Side-chain changes in an antibody Fv against a DUF1893 domain-containing protein

Target, a DUF1893 domain-containing protein: MNINDLKEILLNDNHTIVIYKNDASVFVSDDRGVVPLMKLLQEDKSQLLDSIVVDKVIGKAAALLMVFAGVKEVFTPTISSPAVEVFKNHDIKITFDSEVDRIINRKGDGLCPMETLCLDIDNPEEAFFRISRFQEIGNRGIDS

Starting Fv, with its heavy chain (HC) and light chain (LC) each numbered sequentially: VH: QVQLVQSGAEVKKPGSSVKVSCKASGGTFYLFAFSWVRQAPGQGLEWMGGIFPLRGGPNYAQKFQGRVTITADESSAYMELSSLRSEDTAVYYCATEELPRVGEYGEYWGQGTLVTVSS VL: DIQMTQSPSTLSASVGDRVTITCRASQNVNNYLAWYQQKPGKAPNLLIYKASSLYTGVPSRFSGSGSGTEFTLTISSLQPDDLATYYCQQEYKGYTFGQGTKVEVK

All structures and binding outcomes described here come from computation, and none has been measured.

1. Changing LC Y32->P in CDR-L1 and LC Y92->N in CDR-L3 is predicted to be harmless, with no clear gain. Y32 rests against target E136, a contact that proline does not maintain. Position 92 only grazes the target, at N139 as tyrosine and at N139 and R140 as asparagine. Neither tyrosine seems essential, and the starting Fv remains the parent, the best design so far.

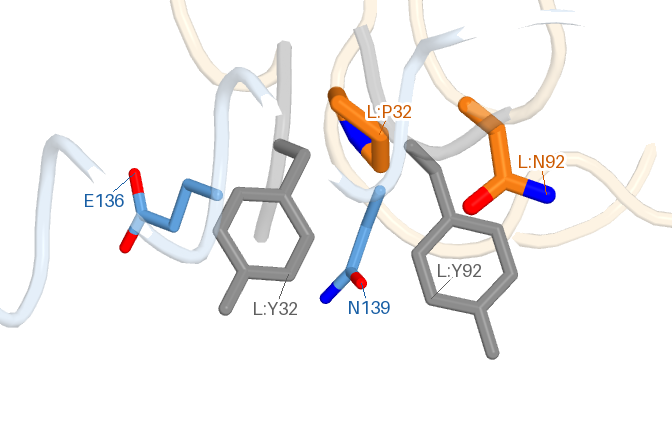
LC Y92->N and LC Y32->P near target E136 and N139, with old side chains in gray, new ones in orange and target residues in blue. Throughout, dashed lines are the polar contacts of just the one model drawn; the text follows the consensus of the predictions, so the two can differ.

2. HC L99->I with HC G103->F, both in CDR-H3, is expected to reduce affinity. I99 keeps the leucine's contacts with target R130, F134 and I137 and adds R133. F103 lies against target E125, E126 and F129, where glycine hardly reached F129. Meanwhile HC E97 and P100 stop packing against target R133. Earlier branching at 99 or lost glycine flexibility at 103 may strain the loop, but the two cannot be separated. The parent stands.

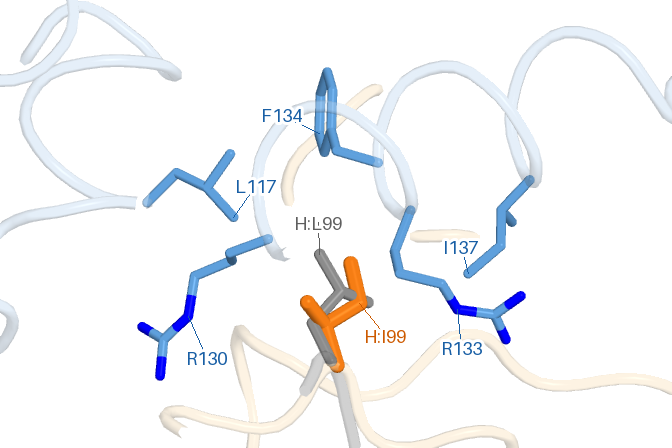
HC L99->I with target L117, R130, R133, F134 and I137.

3. LC Y55->Q, in CDR-L2, is predicted to be harmful. Neither side chain touches the target consistently, so the contacts offer no explanation. The ring may support the antibody's own structure, and the parent keeps it.

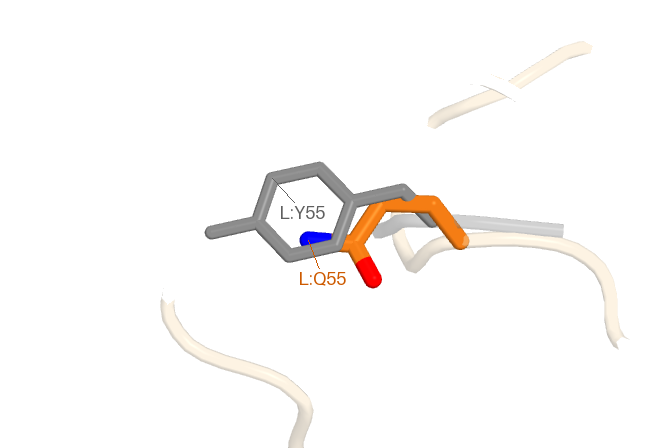
LC Y55->Q, with no target residue near enough to be drawn.

4. The CDR-L3 pair LC G94->N and LC T96->N is expected to reduce affinity and is dropped. G94 forms a backbone-to-backbone hydrogen bond with target R140, whereas N94 has no lasting contact, nor does either residue at 96. LC Y92 gains a backbone bond to target G141, while HC E97 and L99 lose packing on target R133 and R130, respectively. Glycine may permit a loop shape that asparagine disturbs, though either change could be responsible.

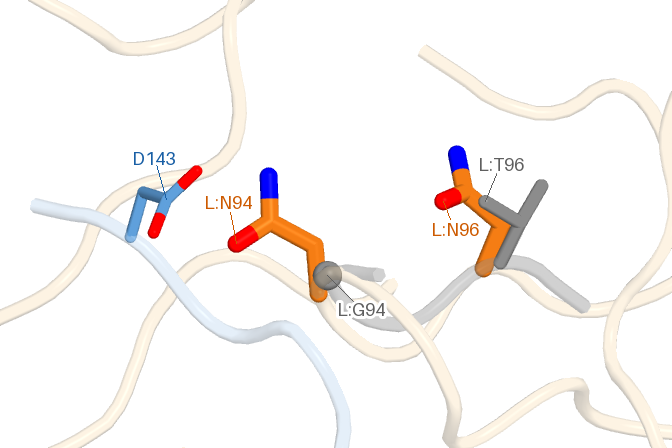
LC G94->N and LC T96->N near target D143, with the old binder laid onto the new pose.

5. For HC R101->K, in CDR-H3, the prediction is little change in affinity. Arginine forms a salt bridge with D120 in a target loop but also sits near the like charge of target R130. Lysine only brushes D120, E126 and R130. The bridge appears to contribute little overall, perhaps because repulsion offsets it. The parent is retained.

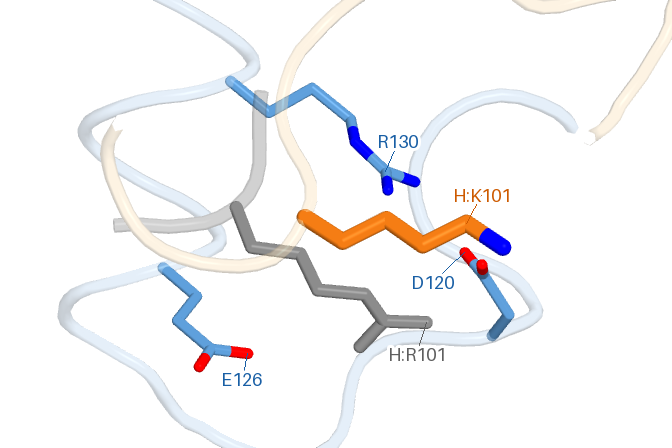
HC R101->K with target D120, E126 and R130.

6. HC L54->E, in CDR-H2, is predicted to be very harmful and is set aside. The leucine nestles against target P113, T116, L117 and F134, a largely nonpolar helical surface. With glutamate, no reliable binding arrangement emerges. A likely reason is that the carboxylate would have to shed water with no positive partner among these residues.

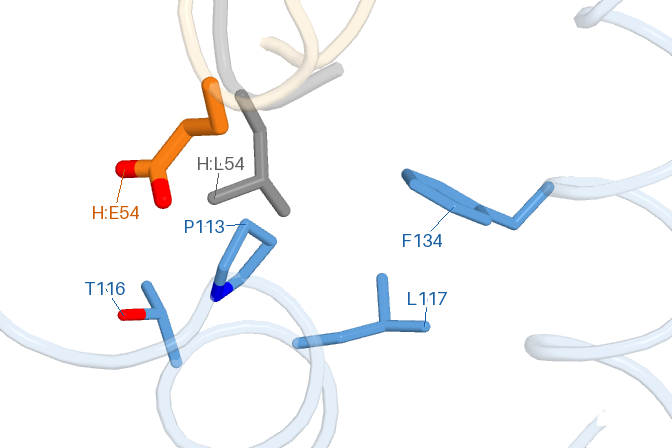
HC L54->E, laid onto the parent's pose, with target P113, T116, L117 and F134.

7. HC R55->K, also in CDR-H2, is predicted to be harmless but no improvement. Arginine lies against target F134 and G138. Lysine keeps the F134 packing and hydrogen-bonds to that residue's backbone, while the bond between LC G94 and target R140 disappears. Either long, basic side chain seems to serve, and the parent stays as it is.

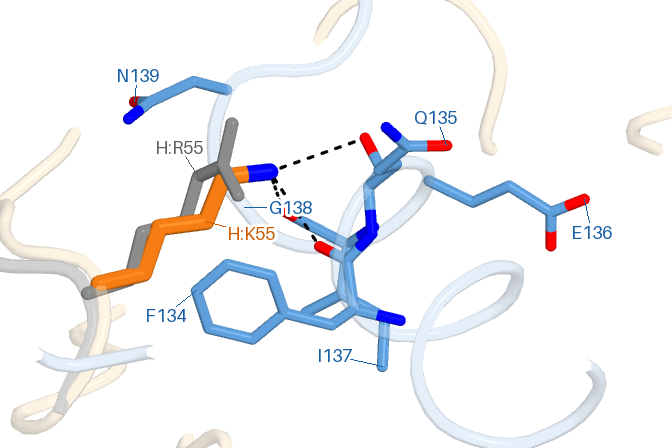
HC R55->K beside the target stretch from F134 to N139.

8. Combining HC L31->A in CDR-H1 with HC F52->Y in CDR-H2 is expected to reduce affinity sharply. In the parent, L31 packs against target R130, and F52 covers target F134 and I137. The variant cannot be placed on the target with confidence. Alanine removes nonpolar surface and tyrosine brings a hydroxyl to a hydrophobic patch, so either could be costly. Neither is kept.

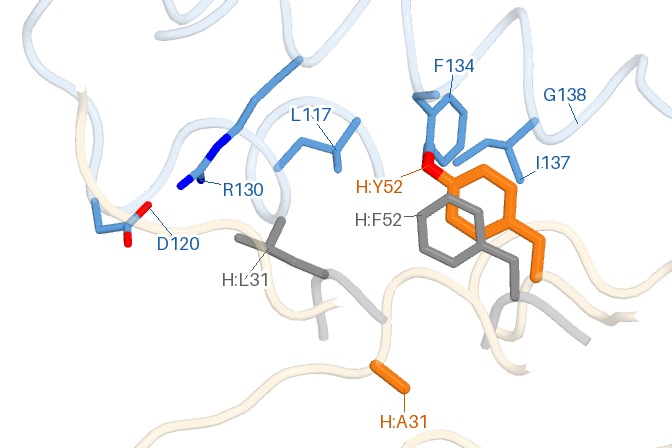
HC F52->Y and HC L31->A with target L117, D120, R130, F134, I137 and G138.

9. On its own, HC L31->R is predicted to be very harmful. The leucine's contact with target R130 gives way to an uncertain complex. Leucine can lie along the hydrocarbon part of an arginine, whereas a second arginine would bring extra length and a like charge, a plausible mismatch. The parent keeps L31.

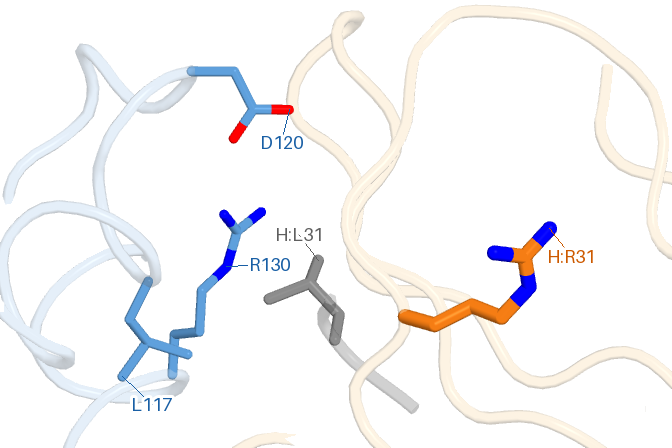
HC L31->R with target L117, D120 and R130.

10. With HC L31->I, affinity is expected to fall steeply, and the change is discarded. Again no dependable pose is found. Isoleucine matches leucine in size and hydrophobicity but branches nearer the backbone. Together with designs 8 and 9, this suggests that the site beside target R130, or the loop itself, needs leucine's particular shape.

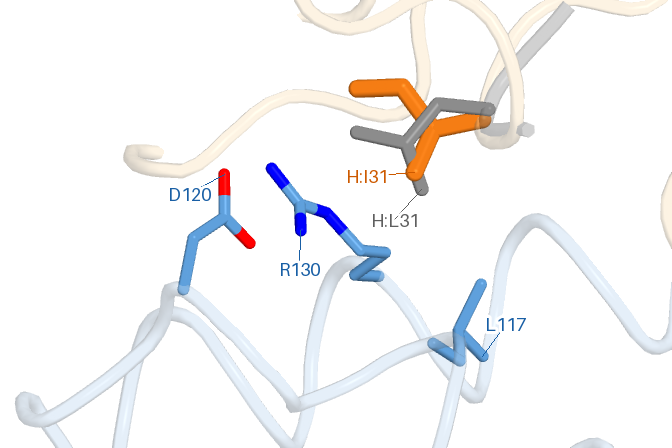
HC L31->I with target L117, D120 and R130.

11. HC R101->L with LC E91->R, in CDR-L3, is predicted to be harmless overall. L101 trades the salt bridge to target D120 for packing on target I121 and R130. R91 loses the glutamate's bridge to target R133, approaches the like charge of target R140 and makes a backbone bond with target G141. The pose shifts, breaking the bridge from HC E97 to target R133 and forming one from HC R55 to target D143. Gains and losses may cancel, and the parent is unchanged.

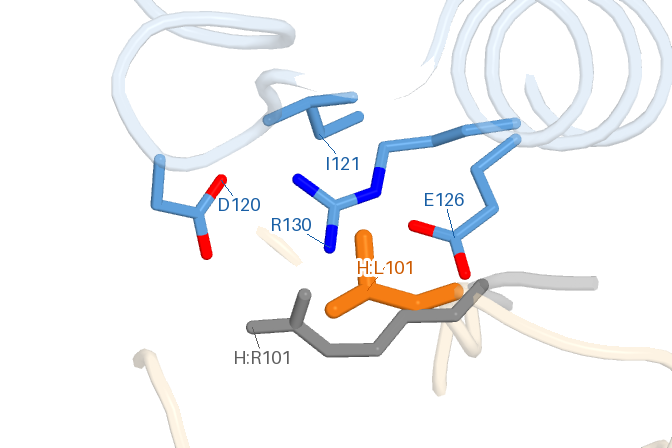
HC R101->L with target D120, I121, E126 and R130.

12. LC Y32->F is expected to leave affinity about where it is. Phenylalanine rests on target E136 as tyrosine does, and HC Y30 picks up a contact with target L117. In line with design 1, the hydroxyl seems dispensable in this parent, which is retained.

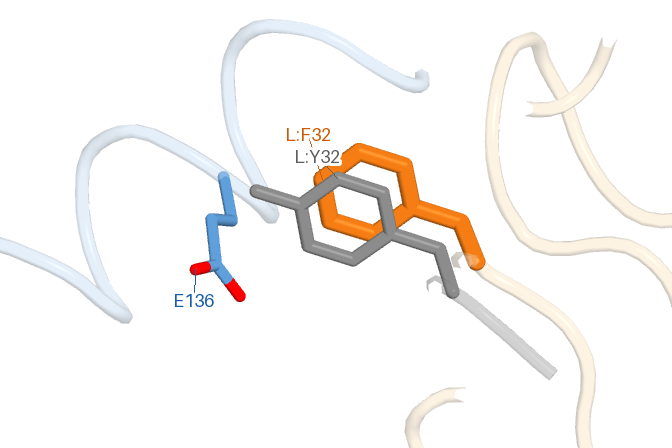
LC Y32->F with target E136.

13. HC A33->V in CDR-H1 with HC Y105->R in CDR-H3 is expected to enhance affinity. Valine keeps the alanine's contact with target I137, and its two extra carbons may fill that space better. R105 gives up the tyrosine's packing on target R133 and sits near target R140, a like-charge pairing that does not explain a gain. Elsewhere, HC R55 forms a salt bridge with target D143 and HC N59 settles against target G141 and I142, while HC E97 loses packing on target R133. Neither change can be credited alone, and both enter the new parent.

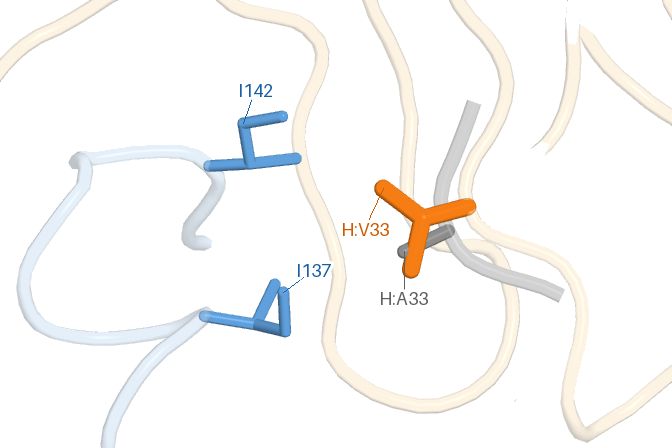
HC A33->V with target I137 and I142.

14. LC Y95->I, in CDR-L3, is predicted to be helpful. Tyrosine hydrogen-bonds to target R140 and packs against R140 and I142, while isoleucine keeps only the R140 packing. Salt bridges rearrange: LC E91 gains one with target R133, and those from HC E97 to target R140 and from HC R55 to target D143 are lost. The smaller side chain may let neighboring groups settle more comfortably, although the contacts do not establish this. The design becomes the parent, carrying HC V33, HC R105 and LC I95.

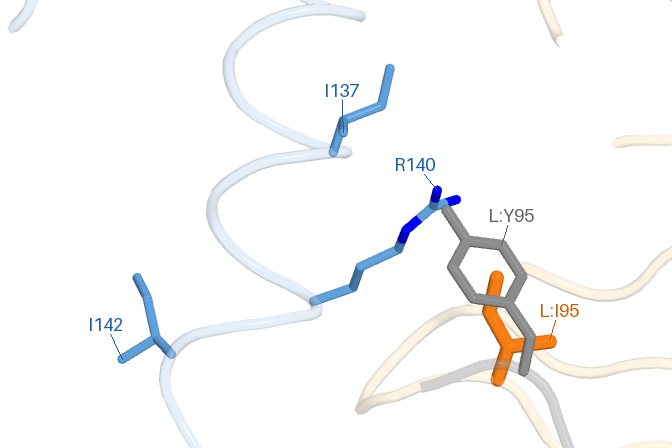
LC Y95->I with target I137, R140 and I142.

15. The CDR-H1 change HC F32->L is predicted to be harmless, without benefit. Neither residue holds a contact with the target, and leucine presumably fills the ring's place in the loop well enough. The parent keeps F32.

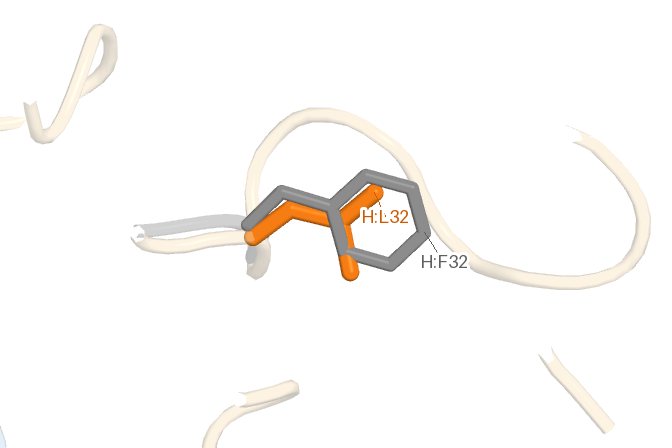
HC F32->L, with no target residue within drawing range.

16. HC F52->K is expected to reduce affinity greatly and is not adopted. Lysine still lies against target F134 and I137 and even adds a hydrogen bond to the F134 backbone. However, HC L99 loses target I137, HC R55 loses target G138, and LC E91 loses its bridge to target R140. As design 8 also hints, this patch probably prefers a wholly nonpolar ring, and one hydrogen bond may not repay the burial of a charge.

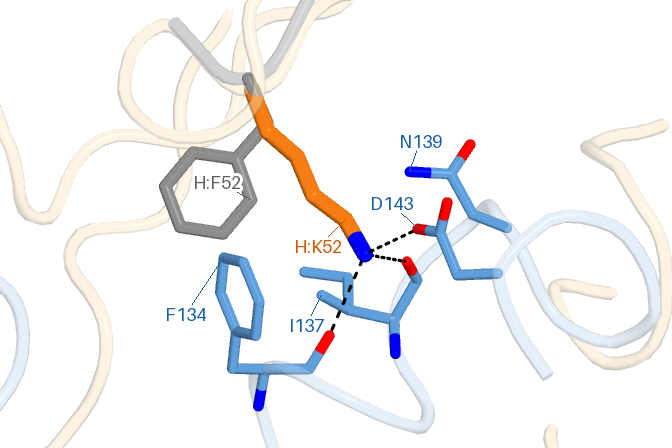
HC F52->K with target F134, I137, N139 and D143.

17. HC L99->F is predicted to be very harmful. The ring retains contacts with target R130, F134 and I137 and adds R133, but hydrogen bonds vanish between the HC P100 backbone and target R130 and between LC Y32 and target E136. As with isoleucine in design 2, touching more residues brings no predicted gain. Leucine's shape probably seats CDR-H3 better, and the parent keeps it.

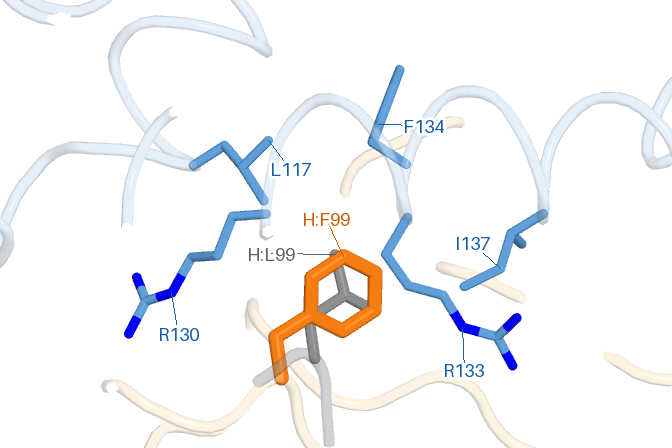
HC L99->F with target L117, R130, R133, F134 and I137.

The best design overall is design 14, which carries HC A33->V, HC Y105->R and LC Y95->I. It has a confidently modelled interface and is predicted to bind far better than the starting Fv.

Its sequence is: VH: QVQLVQSGAEVKKPGSSVKVSCKASGGTFYLFVFSWVRQAPGQGLEWMGGIFPLRGGPNYAQKFQGRVTITADESSAYMELSSLRSEDTAVYYCATEELPRVGERGEYWGQGTLVTVSS VL: DIQMTQSPSTLSASVGDRVTITCRASQNVNNYLAWYQQKPGKAPNLLIYKASSLYTGVPSRFSGSGSGTEFTLTISSLQPDDLATYYCQQEYKGITFGQGTKVEVK

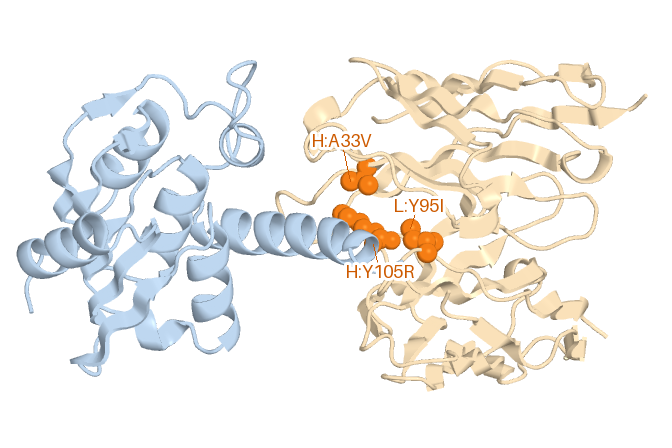
The whole final complex, with the target in pale blue, the binder in pale orange and the side chains that differ from the start as orange spheres.

For this target, the predictions favor closely fitted nonpolar side chains over a helical surface. HC L54 covers target P113, T116 and L117, HC F52 covers F134 and I137, HC L99 spans R130, F134 and I137, and HC L31 lies against R130. Leucine is preferred at HC 31, 54 and 99, and phenylalanine at HC 52. The predicted gains come from valine at HC 33, against target I137, paired with arginine at HC 105, and from isoleucine at LC 95, against target R140.

Around this core, the final model has acidic HC E97 and LC E91 pairing with target R133, LC E91 also reaching R140, and basic LC K50 pairing with E136. The backbones of HC P100 and LC G94 bond to target R130 and R140, respectively. The polar rim looks more forgiving than the core, since HC 55 accepts lysine and changes at HC 101, LC 32 and LC 91 are tolerated in the designs tried.

The predictions argue against charges at HC 31, 52 and 54, and against assuming that any hydrophobic residue can replace a well-seated leucine. They also favor keeping LC Y55, despite its lack of steady target contact, and more tentatively the loop glycines HC G103 and LC G94, each replaced only alongside another change. On this surface, fit appears to matter more than added contacts.